Interviewer: The target is a transcriptional regulator from Cupriavidus, with this sequence: MMQFMDKFRTYLKSIKPAGVAELAEKVGTSPGQLWQIAGGHRLCREKLAIEIEKATNRAVCVEDLRPDVDWSYLRGSESCD

The starting design is an antibody Fv: VH: QVQLQQSGADLVRPGASVKLSCTASGFSIIDNSIHWVKQRPEQGLEWIGRIIPETGEAKYAPKFQDKATLTADTSSNTAYLQLSSLTSEDTAVYYCGRGYFIDSWGQGTTLTVSS VL: DIVMTQSQKLMSTSVGDRVSITCKASQIIDDDVAWYQQKPGQSPKPLIYLADDRFTGVPDRFTGSGSGTDFTLTINNVQSDDLADYFCLQYLQMPYTFGAGTKLELK

Predicted complex (target, then binder):
Amino acid sequence: MMQFMDKFRTYLKSIKPAGVAELAEKVGTSPGQLWQIAGGHRLCREKLAIEIEKATNRAVCVEDLRPDVDWSYLRGSESCD
Amino acid sequence: QVQLQQSGADLVRPGASVKLSCTASGFSIIDNSIHWVKQRPEQGLEWIGRIIPETGEAKYAPKFQDKATLTADTSSNTAYLQLSSLTSEDTAVYYCGRGYFIDSWGQGTTLTVSS
Amino acid sequence: DIVMTQSQKLMSTSVGDRVSITCKASQIIDDDVAWYQQKPGQSPKPLIYLADDRFTGVPDRFTGSGSGTDFTLTINNVQSDDLADYFCLQYLQMPYTFGAGTKLELK
Repeated sequence: MMQFMDKFRTYLKSIKPAGVAELAEKVGTSPGQLWQIAGGHRLCREKLAIEIEKATNRAVCVEDLRPDVDWSYLRGSESCD
Repeated sequence: QVQLQQSGADLVRPGASVKLSCTASGFSIIDNSIHWVKQRPEQGLEWIGRIIPETGEAKYAPKFQDKATLTADTSSNTAYLQLSSLTSEDTAVYYCGRGYFIDSWGQGTTLTVSS
Repeated sequence: DIVMTQSQKLMSTSVGDRVSITCKASQIIDDDVAWYQQKPGQSPKPLIYLADDRFTGVPDRFTGSGSGTDFTLTINNVQSDDLADYFCLQYLQMPYTFGAGTKLELK
């Protein structure tokens, strides 16, 4: 479970320190909270996972942050009327 | 200011249990993992485990799996280390620490187990 | 468990010197290494995380380097206040494991 954060951890390492601060601001959290998530020390809530995917232009996807959620179903489903 | 304030020194008898506390100020433990570390002069620093207070999930080093219990009370901003079946090997200084990198440490609690 | 080995238990130095303290991991780790300073009777103080990033407030004379298995904490222009125990920590995986420490003392 914790190993699933390797892509996010690698991404943050590639943009530190200024890029981590910029991402945190874009998604409405702190740099410290991004690191807690990347290390598996705090759960990434679904809304934040979506914001991170958007802000990173899919360099980090919701599947990287919450592999326990069936995102593939949502990505393949039609709009719910 | 980030601070972790630990409970005071304790002297206990073998076979007893003890519950050590670690109260945070300047941050909320709901947003940070809390780690516990044991230090003895000849044994160095040993990671006991960490708790994620938001979920209550704890992980332990194998050596401490049957010795330690980590809990947290987010309403009092306090994490706890409970040690059971105390022996002289449990005499040590115990630290709590904040977060993935352990970027802040409490002042330590000295536990003495003596008959 | 990942073993972190600090092969030098004691290092003697002089004020103004450059000192390098090493830490070797028993398997390849990313850069998930932190360094701590501890003085007698005190709790550890954070110095370095991610192998080469300084924690806030740590003087520039402390630098970290390395990747893979070999990591180094370098202290440039050693001050008397830098005389302490130094230890590394790996946090790539649980259990977290510490090096046994390196004591830095004056010649």

How does it sit on the target?

Designer: The structures and binding outcomes here are all computed, with nothing measured, and numbering runs sequentially along each chain. Heavy-chain S33, R50, I52 and Y100 gather around target H41, joined by light-chain Y96. Heavy-chain Y100 and F101 and light-chain L50 lie against target W35. Acidic light-chain residues pair with target R9, K13 and K16, while heavy-chain D31 and E54 pair with target R42 and R45. This design is the reference until a mutant beats it.

Interviewer: Briefly, what does Y to E at heavy-chain position 100 do to binding?

Designer: It greatly impairs predicted binding. In CDR-H3, the tyrosine rests against target W35, G39 and H41 and makes a backbone hydrogen bond to target Q36. The mutant cannot be placed reliably, so I can only infer that a smaller, charged side chain is a poor replacement for that broad ring.

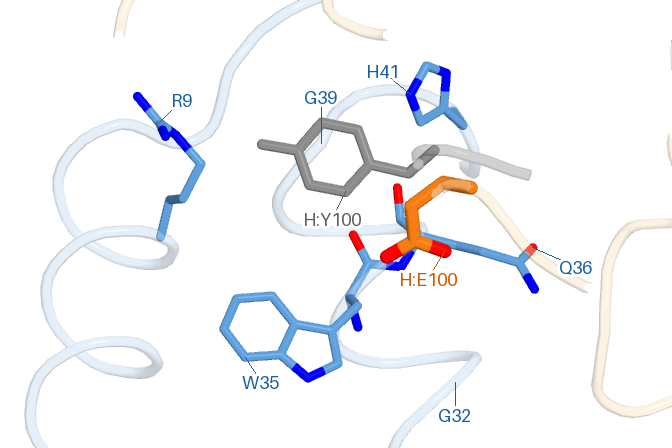
Y to E at heavy-chain position 100, with the old side chain gray, the new one orange, and target residues including W35, Q36 and H41 blue. Only one of the repeated predictions is pictured each time, with dashes for its possible hydrogen bonds; the text goes by what most predictions agree on, which may be fewer bonds.

Interviewer: Is the mutant with D to Q at light-chain position 32 a stronger binder?

Designer: No, it's predicted to be weaker. This CDR-L1 aspartate forms salt bridges with target R9 and K13. Glutamine can hydrogen bond but has no charge, which probably explains the loss, though the mutant's position on the target is uncertain.

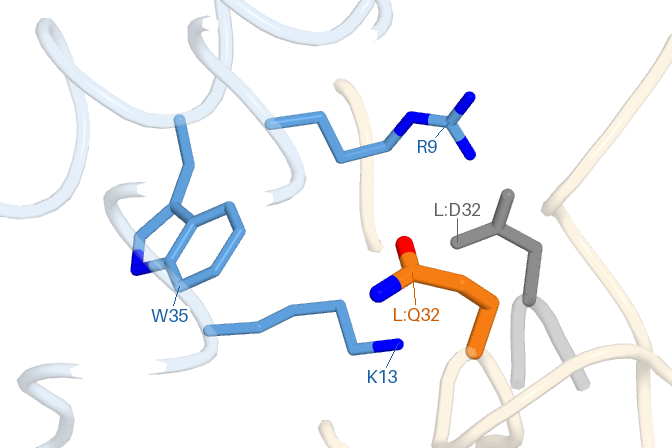
D to Q at light-chain position 32, with target R9, K13 and W35.

Interviewer: Would you keep or drop N to Y at heavy-chain position 32?

Designer: Keep it; modelled binding improves, and this becomes the reference. The asparagine in CDR-H1 only grazes target Q33 and Q36, whereas tyrosine settles against Q36. The larger ring seems to turn a marginal contact into useful packing.

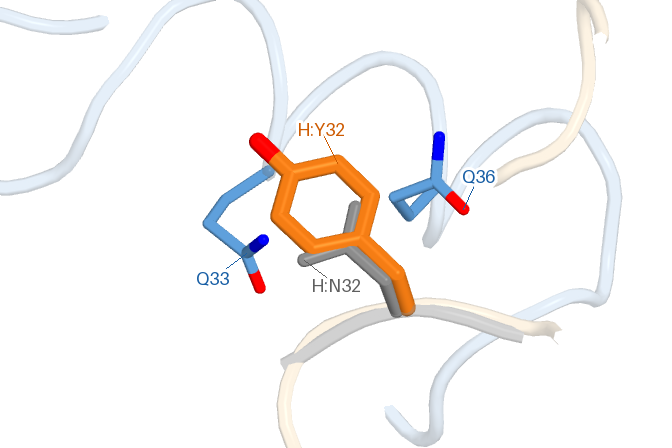
N to Y at heavy-chain position 32, with target Q33 and Q36.

Interviewer: On this new reference, how does Y to E at heavy-chain position 100 affect binding?

Designer: It impairs predicted binding again. Glutamate finds a salt bridge with target R9 and stays against H41, but gives up the tyrosine's contacts with W35, G39 and Q36. Heavy-chain S33 gains a hydrogen bond to target Q36, while heavy-chain R50 loses its contact with target H41. Apparently the new polar contacts don't make up for the ring.

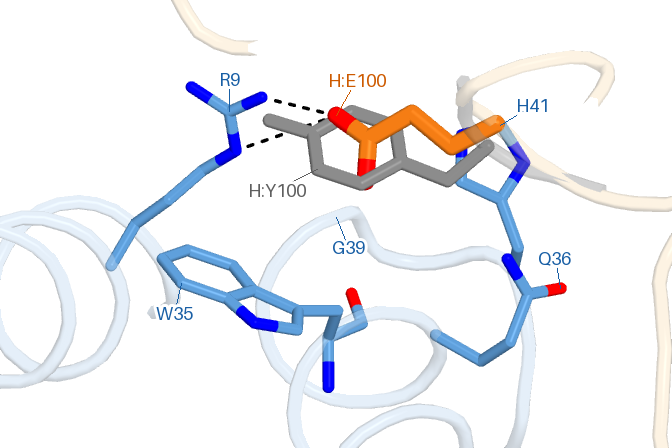
Y to E at heavy-chain position 100, with target R9, W35, Q36, G39 and H41.

Interviewer: Take Y to L at heavy-chain position 32, D to E at light-chain position 52 and Y to R at light-chain position 96 together. Is that a stronger binder?

Designer: No, it's computed to be weaker. The leucine still meets target Q36, and the CDR-L2 glutamate preserves the salt bridge with target K16. In CDR-L3, however, arginine loses the tyrosine's hydrogen bond to target H41. Packing also lapses between heavy-chain D31 and target R42, and between heavy-chain Y100 and target W35. No single substitution can be blamed.

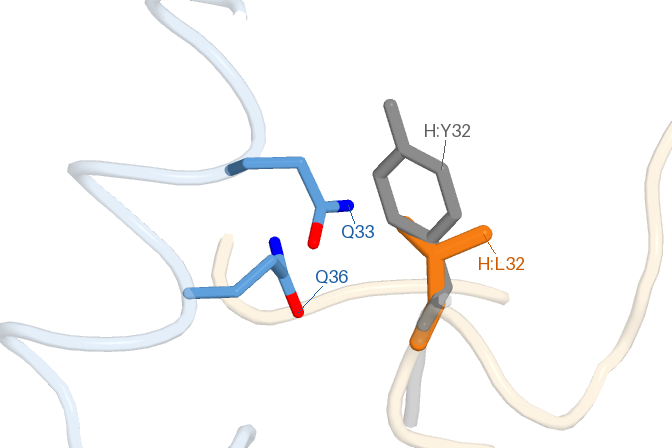
Y to L at heavy-chain position 32, with target Q33 and Q36.

Interviewer: Keep or drop D to T at light-chain position 53?

Designer: Either way; predicted binding hardly shifts, so the reference stays. This CDR-L2 residue remains against target K16, trading a salt bridge for a hydrogen bond, while heavy-chain R50 loses its packing with target H41. The charge here looks dispensable, perhaps because light-chain D52 also pairs with that lysine.

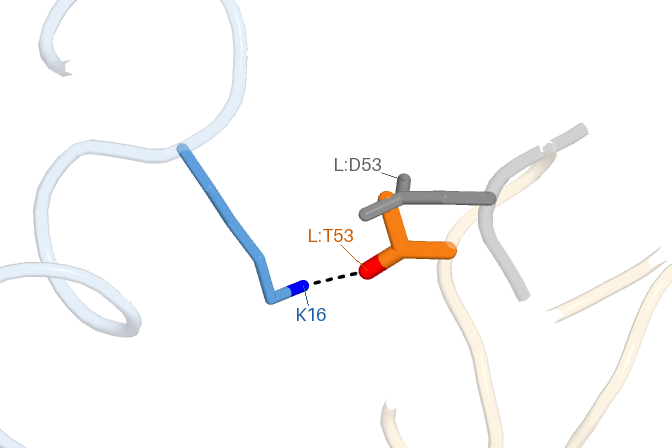
D to T at light-chain position 53, with target K16.

Interviewer: What happens to binding with S to H at heavy-chain position 33, D to Y at light-chain position 53 and M to T at light-chain position 94?

Designer: It's predicted to suffer badly. In the reference, the serine hydrogen bonds to target H41, the aspartate pairs with target K16, and the methionine just brushes H41. The mutant has no dependable placement. Histidine might crowd the spot where the small serine fits, but the three effects can't be separated.

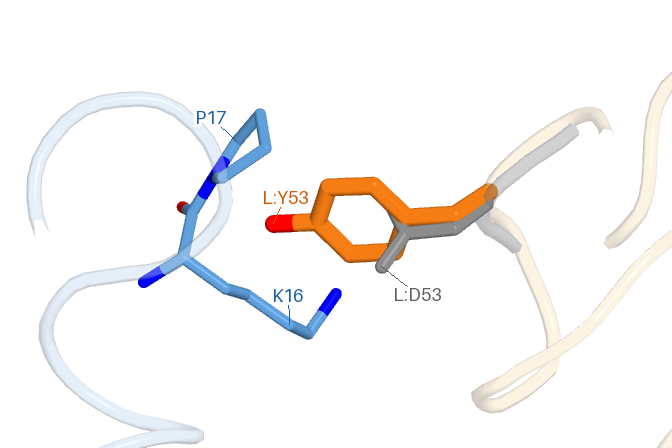
D to Y at light-chain position 53, overlaid on the reference pose, with target K16 and P17.

Interviewer: Does K to R at heavy-chain position 59 make a stronger binder?

Designer: No, it's expected to bind about as well, and lysine stays. This CDR-H2 residue only skims target M1, and arginine finds no lasting contact, so little seems to be at stake.

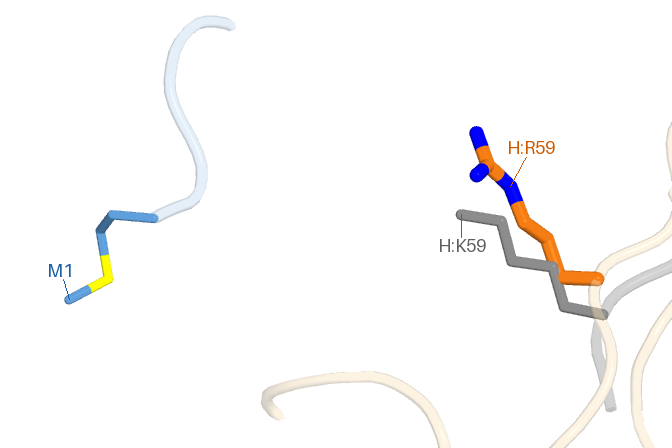
K to R at heavy-chain position 59, with target M1.

Interviewer: Would you keep I to E at heavy-chain position 30?

Designer: Either way; computed binding is about level, so it isn't carried forward. Both side chains in CDR-H1 make only glancing contact with target R42, and the added charge yields no salt bridge. Light-chain D53 also stops packing against target K16, at no evident cost.

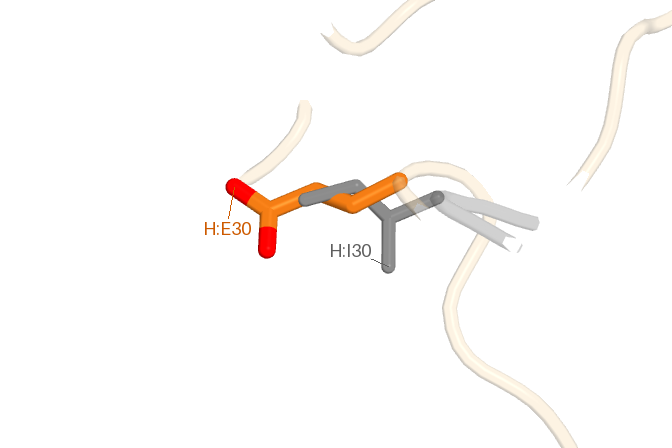
I to E at heavy-chain position 30, with no target residue near enough to show.

Interviewer: Briefly, G to N at heavy-chain position 99 and binding?

Designer: Severely impaired, by prediction. This CDR-H3 glycine lies just within reach of target Q36, and with asparagine no trustworthy complex emerges. There may be no room for a side chain, or the loop may need a backbone shape that glycine adopts easily.

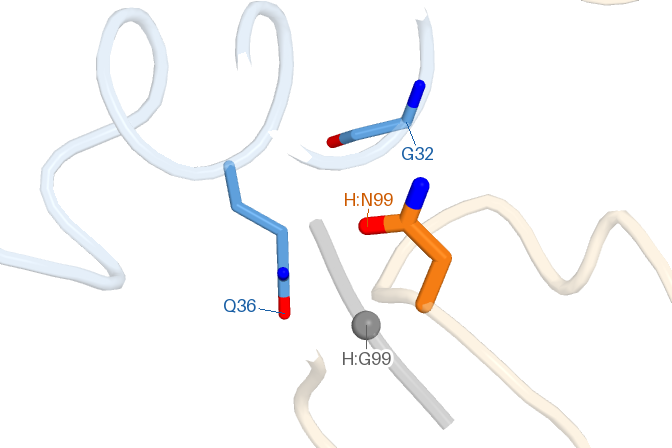
G to N at heavy-chain position 99, with target G32 and Q36.

Interviewer: Is the mutant with L to F at light-chain position 92 stronger?

Designer: No, its modelled binding is much the same, so leucine stays. The leucine in CDR-L3 grazes target R9, while phenylalanine holds no consistent contact. The salt bridge from light-chain D30 to target K13 disappears too. Extra bulk seems to buy nothing without a surface to rest on.

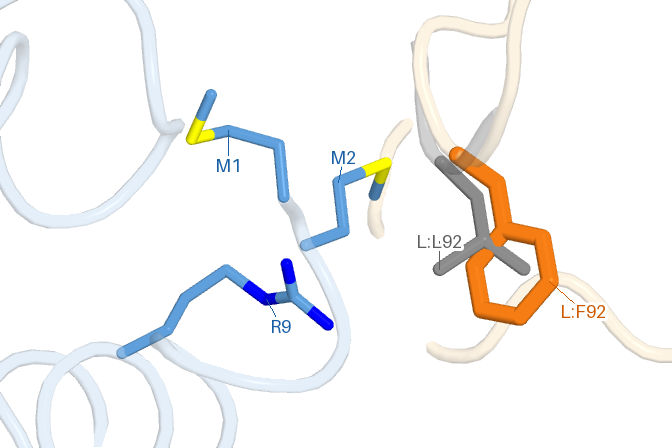
L to F at light-chain position 92, with target M1, M2 and R9.

Interviewer: Keep or drop E to A at heavy-chain position 57?

Designer: Either way; predicted binding scarcely moves, and the reference stands. Neither residue at this CDR-H2 position engages the target steadily, which fits that result.

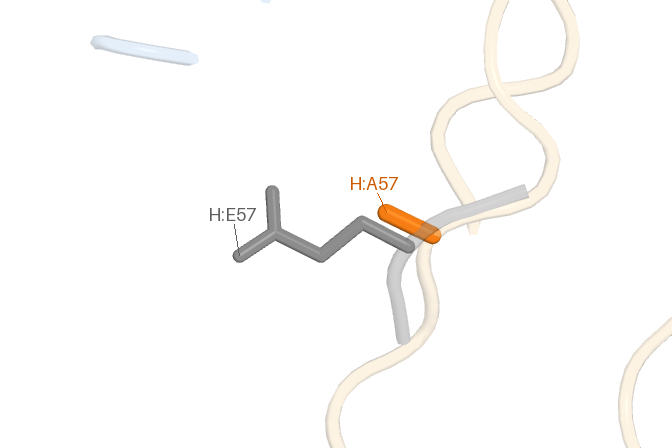
E to A at heavy-chain position 57, with no target residue close enough to draw.

Interviewer: In the heavy chain, how do D to P at position 31, E to L at position 54 and G to H at position 99 together affect binding?

Designer: They sharply impair predicted binding, leaving the pose unresolved. The aspartate contacts target Q33 and pairs with R42, and the glutamate pairs with target R42 and R45. Both charges go, proline constrains the backbone, and the glycine near target Q36 gains a side chain. Any of these could contribute, though replacing that glycine has already been costly alone.

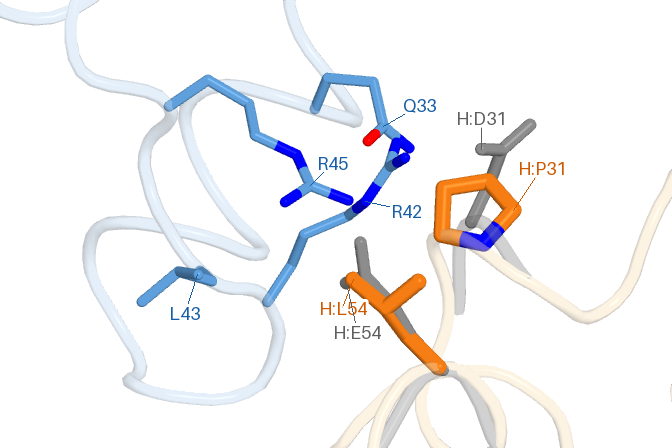
D to P at heavy-chain position 31 and E to L at heavy-chain position 54, overlaid on the reference pose, with target Q33, R42, L43 and R45.

Interviewer: Does D to E at heavy-chain position 31 give a stronger binder?

Designer: Yes, it's predicted to be stronger, and it becomes the reference. Glutamate keeps the packing and backbone hydrogen bond with target Q33 but loses the aspartate's packing and salt bridge with R42. Meanwhile, heavy-chain I30 gains a backbone hydrogen bond to target R42. The longer side chain may let CDR-H1 settle differently, but the contacts don't clearly explain the gain.

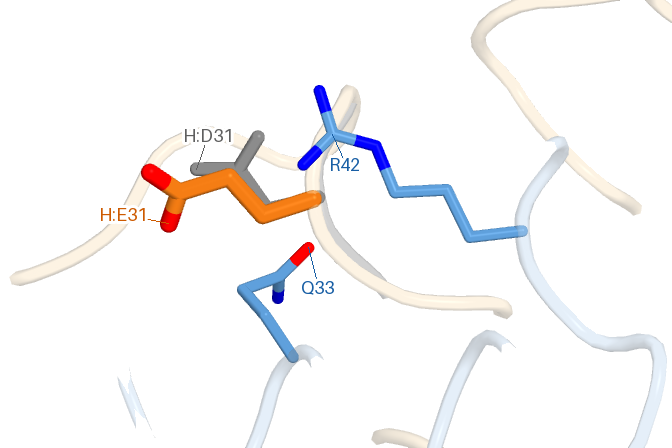
D to E at heavy-chain position 31, with target Q33 and R42.

Interviewer: Would you keep or drop a mutant combining R to Y at heavy-chain position 50, D to W at light-chain position 53 and Y to R at light-chain position 96?

Designer: Keep it; computed binding improves, and all three enter the reference. Where the aspartate meets only target K16, tryptophan gives up the salt bridge and spreads across target K13, K16, P17, V20 and W35. The new CDR-H2 tyrosine takes over the packing against target H41, while light-chain R96 loses the hydrogen bond to it.

Elsewhere, heavy-chain Y32 gains contact with target G32. Heavy-chain I30 loses its bond to target R42, heavy-chain Y100 its packing with target W35, and light-chain L50 its packing with target K16. Covering nonpolar residues and lysine stems with tryptophan is a plausible source of the gain, but no mutant isolates it.

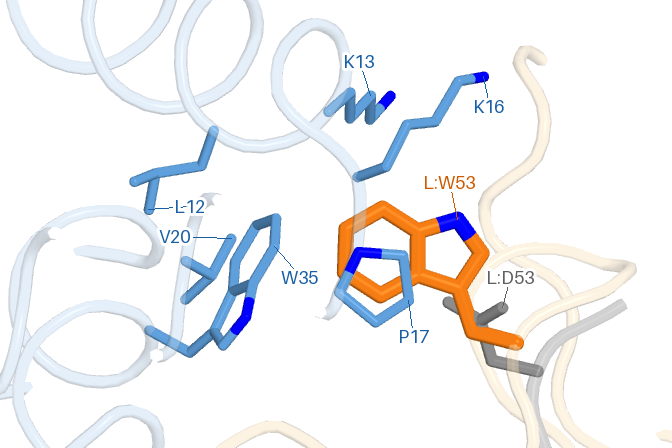
D to W at light-chain position 53, with target L12, K13, K16, P17, V20 and W35.

Interviewer: What is the effect on binding of Y to R at heavy-chain position 50, G to D at heavy-chain position 99 and L to S at light-chain position 50?

Designer: A large predicted loss, with no reliable pose. The first restores arginine at a position facing target H41, the second replaces the glycine near target Q36, and the third removes a leucine lying against target K13 and W35. I suspect the glycine substitution, but the others may matter too.

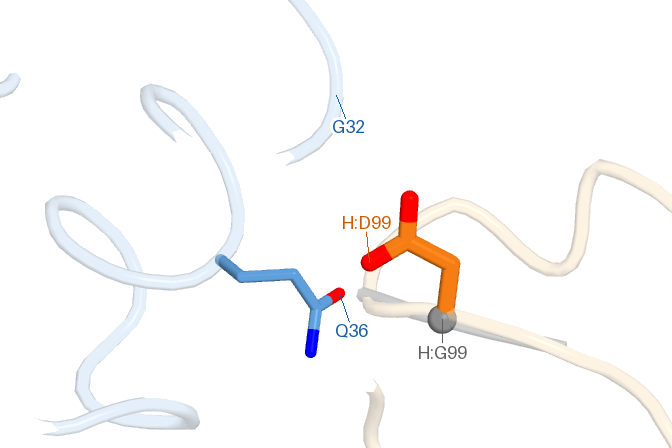
G to D at heavy-chain position 99, overlaid on the reference pose, with target G32 and Q36.

Interviewer: Is the mutant with G to F at heavy-chain position 99 a stronger binder?

Designer: No, it's predicted to be far weaker. Glycine hardly contacts target Q36, yet the phenylalanine mutant can't be positioned with any certainty. Since polar asparagine and nonpolar phenylalanine each fare badly alone, space or loop shape probably matters more here than polarity.

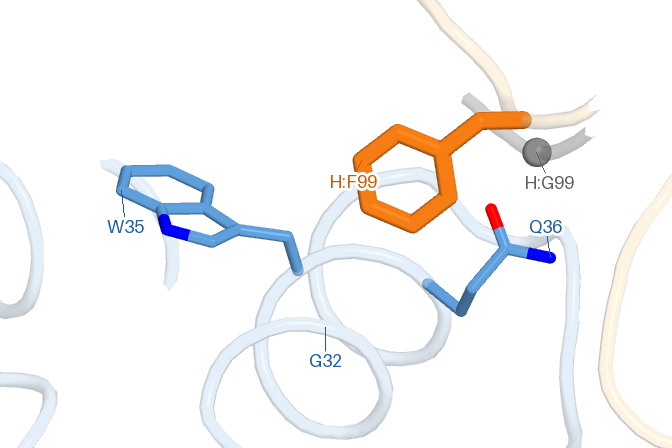
G to F at heavy-chain position 99, with target G32, W35 and Q36.

Interviewer: Which design is best overall?

Designer: The current reference, which is predicted to bind far better than the start and has a confidently modelled interface. It carries heavy-chain E31, Y32 and Y50 with light-chain W53 and R96: VH: QVQLQQSGADLVRPGASVKLSCTASGFSIIEYSIHWVKQRPEQGLEWIGYIIPETGEAKYAPKFQDKATLTADTSSNTAYLQLSSLTSEDTAVYYCGRGYFIDSWGQGTTLTVSS VL: DIVMTQSQKLMSTSVGDRVSITCKASQIIDDDVAWYQQKPGQSPKPLIYLADWRFTGVPDRFTGSGSGTDFTLTINNVQSDDLADYFCLQYLQMPRTFGAGTKLELK

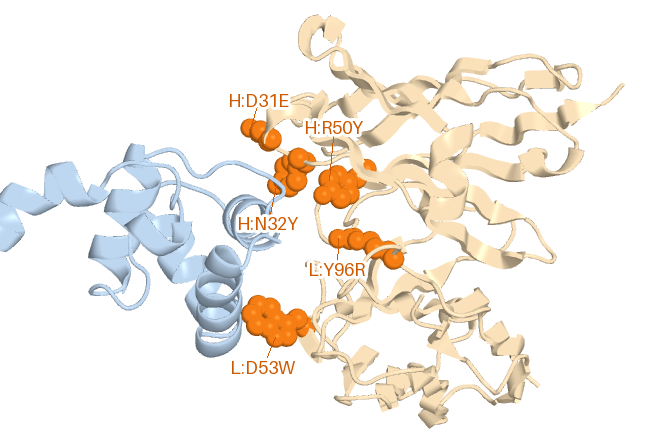
The whole final complex, with the target pale blue, the binder pale orange, and side chains that differ from the start as orange spheres.

Interviewer: So what does this target want from a binder?

Designer: The predictions favor aromatic packing flanked by acidic residues. Around target H41, that means heavy-chain Y100, accompanied by small, hydrogen-bonding S33 and by Y50 and I52. Target Q36 and Q33 suit heavy-chain Y32 and E31, respectively. Target W35 is covered by heavy-chain F101 and light-chain L50 and W53, although light-chain W53 and R96 and heavy-chain Y50 are supported only as a set.

On the flanks, light-chain aspartates 30 to 32 meet the basic patch of target R9 and K13, with the clearest evidence for light-chain D32, and heavy-chain E54 meets target R42. The predictions argue against neutralizing light-chain D32, putting an acid in place of heavy-chain Y100, or adding a side chain at heavy-chain G99, however little that glycine touches the target.